User: The target is the bacterial bifunctional deaminase-reductase C-terminal domain-containing protein from Alphaproteobacteria, and the binder is a 92-residue minibinder. All the structures here are computed models, and every effect on binding is a prediction read from them, not a measurement.

Target sequence: MTAPLFAQISVSLDGFIEDPDKNIDWMTEDASVDALHTRTLDEIGGMIFGRMAHAMIADFWIDAAGQTGLPSDLAQQTERMTALPKYVLTHGSDVGGWTQSHAITLGDVARLKAKATKPIAVFAGAGAIQSVLGSGLIEELRLIRYPVVLGGGTPLFAADGKRRQLVPLGQEKFASGATLERFRI
Starting binder: MDEDFEDFLASFKAARRFLHRVAEENPNAFSIPLIDRQFDKLEEMATEDNDDFSFVLYTVLSLLALGLDEDERKEFRELFKELFEKFRKARR

Take F12L first, in helix 1 of the binder. Is it a neutral change as far as predicted binding goes?

Model: No, it's predicted to be beneficial, so F12L is carried forward as the current lead. The contacts don't explain why. F12 has no steady contact with the target, and neither does L12. Any benefit would have to be indirect, perhaps through the way the binder's own helices pack, but the model doesn't show that.

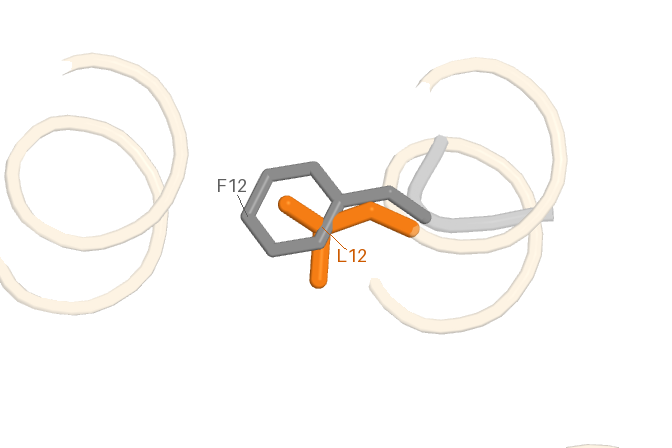
F12L in close-up, with the old side chain in gray and the new one in orange; the target's residues would be blue, but none is close enough to be drawn. These views use one predicted model apiece and draw its polar contacts as dashes; the text follows the consensus of the predictions, so the two can differ.

User: The next mutant carries two mutations in helix 4, R77K and F84M. Would you expect the pair to loosen the binder's hold on the target?

Model: Yes, the hold is predicted to loosen, and the current lead stays as it was. R77 forms a salt bridge with target E29, while K77 only grazes T28 and E29. At the other site, F84 and M84 both rest against target D25. Further off, binder K41 loses its packing on target D59. Two mutations arrive together here, so the loss can't be pinned on either one.

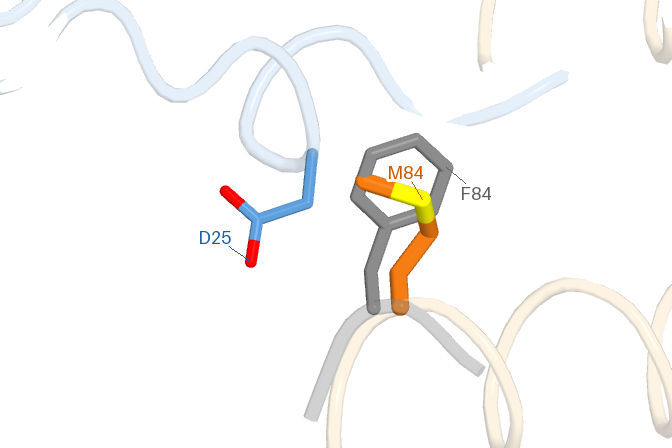
F84M in close-up, with target D25.

User: R73L is also in helix 4. Which better describes this mutant: a stronger predicted binder than the current lead, or a weaker one?

Model: A weaker one, by prediction, so R73 stays. In the lead, R73 makes salt bridges with target E29 and D34 and packs on A31. L73 has only a faint touch on E29, and the neighbouring R77 loses its own salt bridge with E29 as well. The likely reason is charge: this patch of the target is acidic, and leucine has no positive charge to offer it.

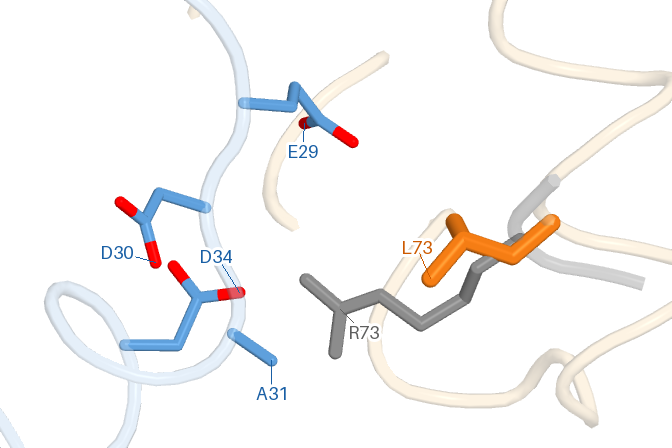
R73L in close-up, with target E29, D30, A31 and D34.

User: Now L64E, in helix 3. Would swapping the current lead for this mutant improve the predicted hit?

Model: No, it's a severe predicted setback, and the lead is unchanged. L64 packs on target F60, an aromatic residue. With E64, the model no longer settles on a reliable placement for that side chain, so there are no new contacts to interpret. A plausible reading is that a charged carboxylate is a poor replacement for a greasy side chain against a phenylalanine.

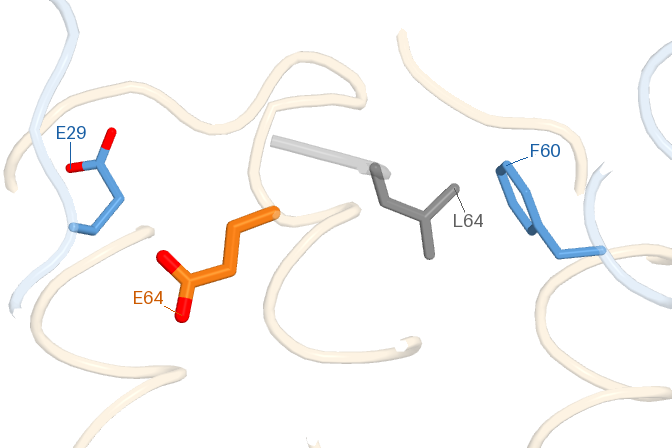
L64E in close-up, with target E29 and F60.

User: Imagine a version that differs from the current lead only by Q38E, in helix 2. How would its predicted affinity compare?

Model: Lower than the lead's, so Q38 is kept. The two side chains are nearly the same size, and both pack on target F60. The difference is at target D63: Q38 hydrogen-bonds to it, whereas E38 places a second negative charge nearby. Repulsion between like charges probably accounts for much of the loss. Some neighbours shift too, with V60 losing its packing on F60 and F55 its packing on target I57.

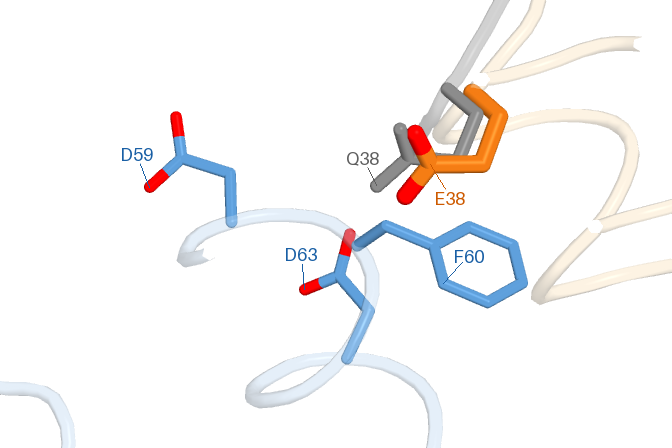
Q38E in close-up, with target D59, F60 and D63.

User: L34Q is in helix 2 as well. Is it neutral for predicted binding?

Model: No, it's predicted to be detrimental, and L34 remains. L34 packs on target D63, A64 and Q67. Q34 keeps D63 and Q67, even adding a hydrogen bond to D63, but gives up A64. Meanwhile Q38 loses its own hydrogen bond to D63, so the new bond may bring little net gain. The result suggests that this spot rewards nonpolar packing more than another polar contact.

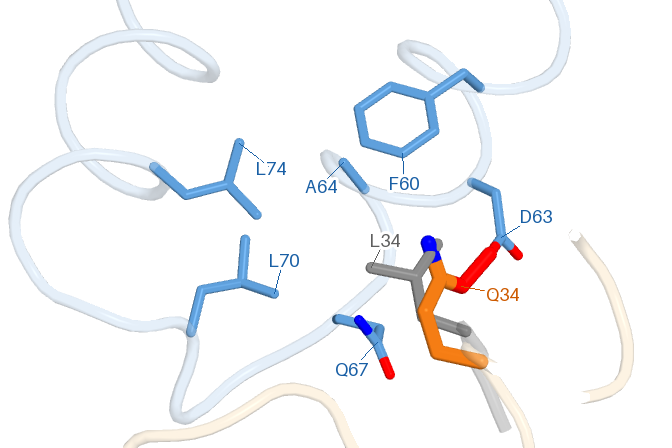
L34Q in close-up, with target F60, D63, A64, Q67, L70 and L74.

User: One turn further along helix 2, would you expect R37L to loosen the predicted hold?

Model: No, the hold is predicted to be about the same, and R37 stays in the lead. R37 packs on target D63 and forms a salt bridge with it; L37 keeps only the packing. In the mutant's model, binder K41 moves its salt bridge from target D59 to D63. That may make up for the missing arginine, since D63 still has a positive partner.

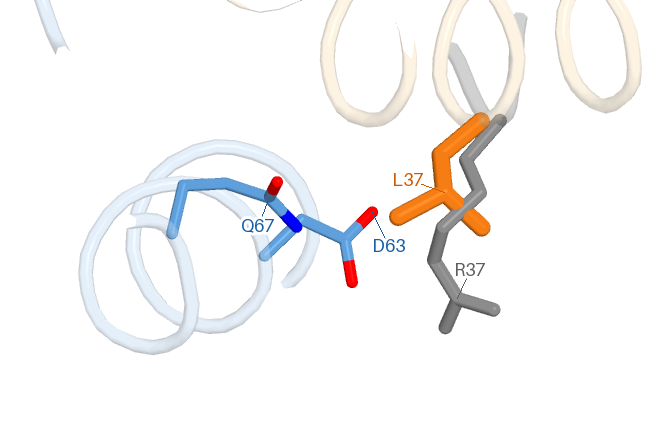
R37L in close-up, with target D63 and Q67.

User: Back to helix 4 for R77Q alone. Is this mutant a stronger predicted binder than the current lead, or a weaker one?

Model: Neither; it's predicted to bind about equally well, and the lead keeps R77. The arginine's salt bridge with target E29 becomes a hydrogen bond from Q77 to the same residue. The partner is retained even though the charge is gone, which may be why so little changes. Nearby, S31 loses its packing on target Q67, with no visible cost.

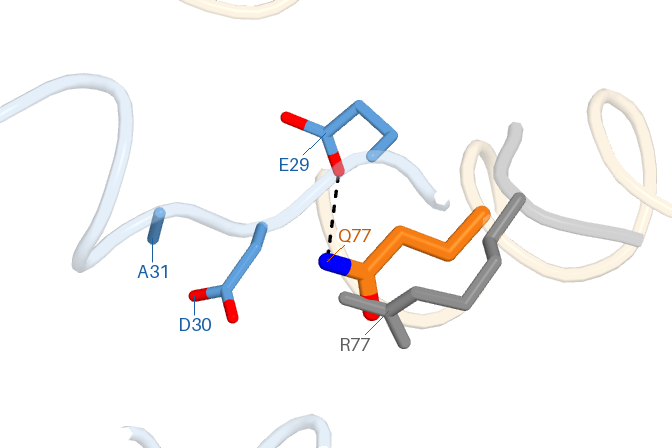
R77Q in close-up, with target E29, D30 and A31.

User: Return to position 34, this time with L34F. Would swapping the current lead for this mutant improve the predicted hit?

Model: Yes, it's a predicted improvement, and L34F joins F12L in the new lead. F34 keeps all three of the leucine's neighbours, target D63, A64 and Q67, and also reaches F60. The larger aromatic ring probably covers more of the nonpolar surface here. Set beside the glutamine mutant, the order at this position is consistent: polar is worst, leucine is better and phenylalanine is best. Binder K41 and S31 each lose a packing contact, but the balance still favors F34.

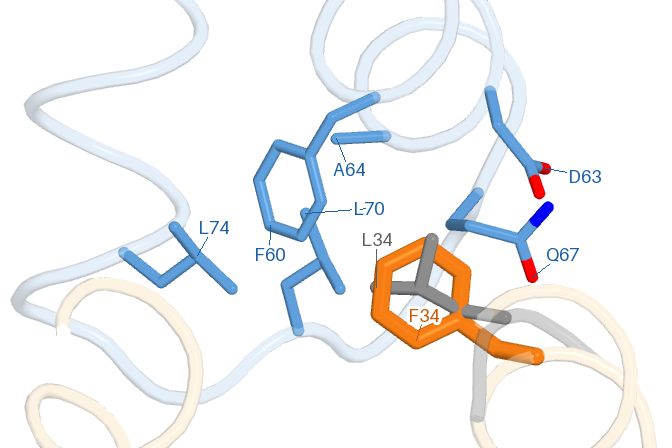
L34F in close-up, with target F60, D63, A64, Q67, L70 and L74.

User: Suppose the only difference from this new lead is D52S, at the helix 3 end of the interface. How does the predicted affinity compare?

Model: It's comparable, roughly unchanged, so D52 stays by default. Both D52 and the smaller S52 pack on target M56, and no other contact changes. In this model the aspartate's charge has no partner on the target, so losing it would be expected to cost little.

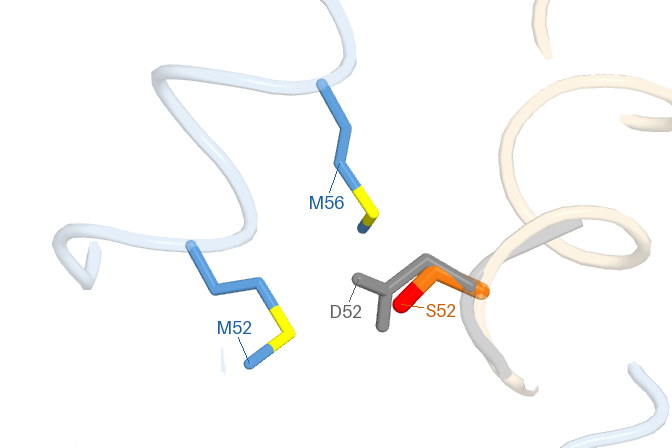
D52S in close-up, with target M52 and M56.

User: R77K appeared earlier alongside F84M. Is it neutral for predicted binding when made alone?

Model: Yes, it's predicted to be neutral, and the lead doesn't change. R77 packs on target E29 and forms a salt bridge with it, while K77 only brushes against it. The position seems tolerant, as R77Q also suggested. That shifts suspicion for the earlier loss toward F84M, but only tentatively, because that pair was made in a lead that still had L34.

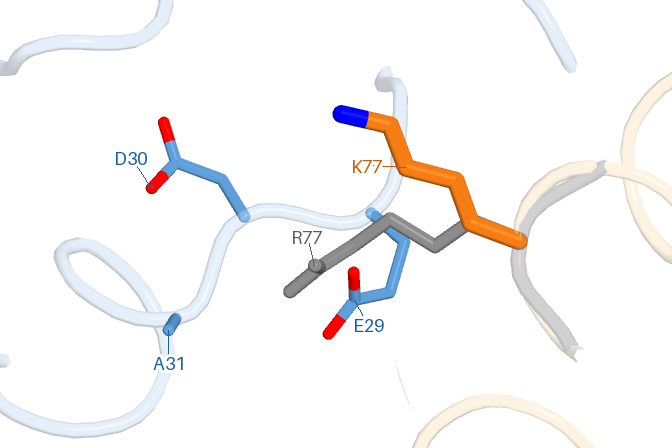
R77K in close-up, with target E29, D30 and A31.

User: The next mutant combines K41N, in helix 2, with L64Q, in helix 3. Would you expect it to loosen the predicted hold?

Model: Yes, and by a wide margin; the lead stands. K41 forms a salt bridge with target D59, and N41 has no steady contact with the target at all. L64 packs on target F60, and Q64 hardly reaches it. Binder V60 also loses its packing on F60. Either mutation could be costly, and this pair can't separate them. Still, L64E alone was also predicted to be far worse, which fits the idea that position 64 needs a greasy side chain.

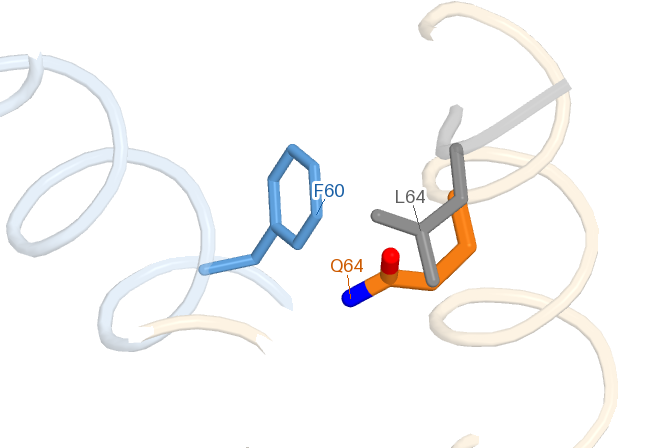
L64Q in close-up, with target F60.

User: Another pair: S62N in helix 3 and R91N near the end of helix 4. Is this mutant a stronger predicted binder than the current lead, or a weaker one?

Model: A stronger one, by prediction, and both mutations enter the new lead. S62 makes only slight contact with target E29, while the longer N62 packs against it. Position 91 has no steady contact with the target before or after. Other contacts appear as well: R73 gains a salt bridge with target D73, L57 packs on I24 and R88 packs on N23. The contacts make S62N the easier half to explain, but neither mutation is tested alone, so the credit stays shared.

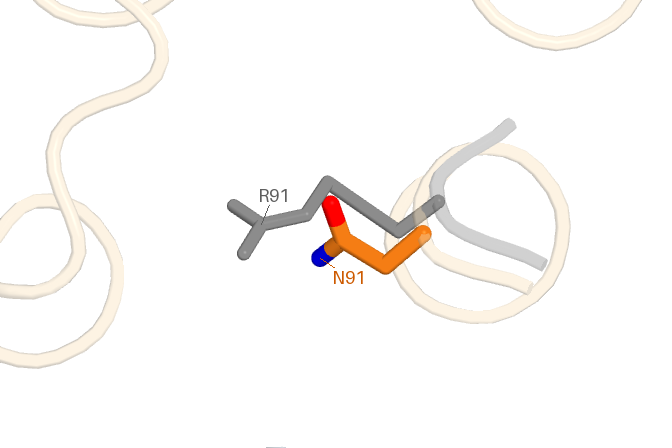
R91N in close-up; no target residue is close enough to be drawn.

User: Now Q38E returns, paired with F55Y in helix 3. Would this mutant improve the predicted hit over the current lead?

Model: No, it's a predicted setback, and Q38 and F55 both stay. E38 still packs on target F60 and D63, but its negative charge again sits close to that of D63. F55 packs on target A53, M56, I57 and A124; Y55 keeps only A53 and I57. Q38E alone was already predicted to weaken an earlier lead, so it may explain the loss here. Whether F55Y adds to the damage remains open.

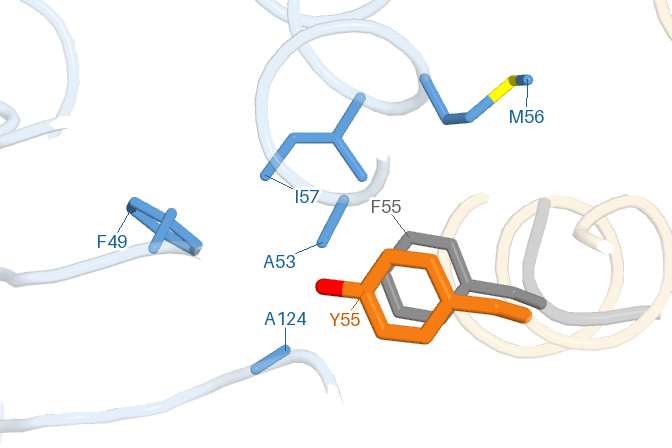
F55Y in close-up, with target F49, A53, M56, I57 and A124.

User: And a version that differs from the current lead only by M45K, in helix 2? How does its predicted affinity compare?

Model: It's about the same, so M45 is retained. M45 packs on target M56, whereas K45 leaves that contact and just skims D59. Binder L57 loses its packing on target I24, while K41 gains a salt bridge with D63. These losses and gains may roughly cancel, which would suggest that the M45 contact isn't critical.

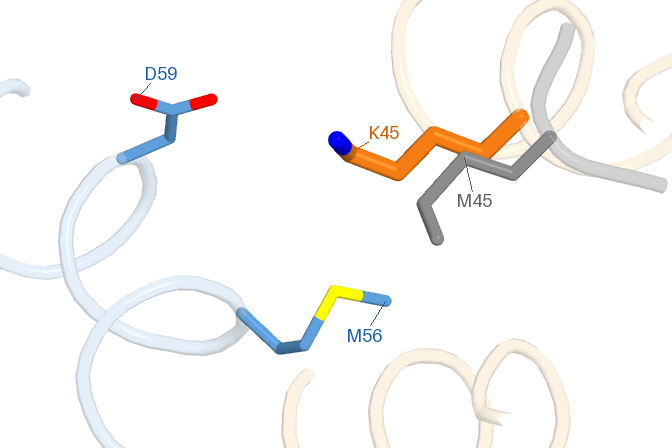
M45K in close-up, with target M56 and D59.

User: Which design is the overall best, and what does this target want from a binder?

Model: The best is the lead carrying F12L, L34F, S62N and R91N, predicted to bind far better than the starting design.

Final binder: MDEDFEDFLASLKAARRFLHRVAEENPNAFSIPFIDRQFDKLEEMATEDNDDFSFVLYTVLNLLALGLDEDERKEFRELFKELFEKFRKANR

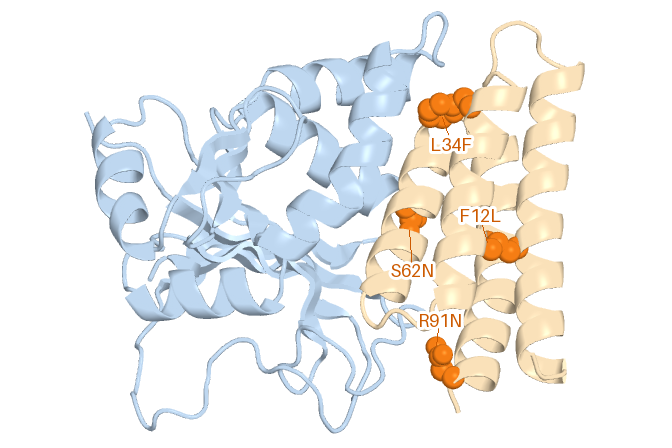
The whole final complex, with the target in pale blue, the binder in pale orange and the side chains that differ from the start as orange spheres.

The predictions favor a greasy core around target F60. Position 64 should stay nonpolar: glutamate there is predicted to be very costly, and glutamine was too, though it came with K41N. Position 34 favors a large aromatic, with phenylalanine ahead of leucine and leucine ahead of glutamine. F55, V60 and L63 also pack in this region, but none has been tested alone.

Around that core the target is acidic, so the binder needs positive or neutral polar side chains. R73 matters, facing target D34 and D73 in the final model. Position 38 suits a neutral glutamine beside D63, and a glutamate there should be avoided. K41 pairs with D59 and looks worth keeping, though its loss was only seen together with L64Q.

Not every contact carries equal weight. R37L, D52S, M45K, R77Q and R77K alone are all predicted to be roughly neutral, so those positions offer some freedom. N62 is a reasonable choice beside E29, though its benefit can't be separated from R91N. F12L is a reminder that a helpful mutation may lie away from the interface, where the contacts can't explain it.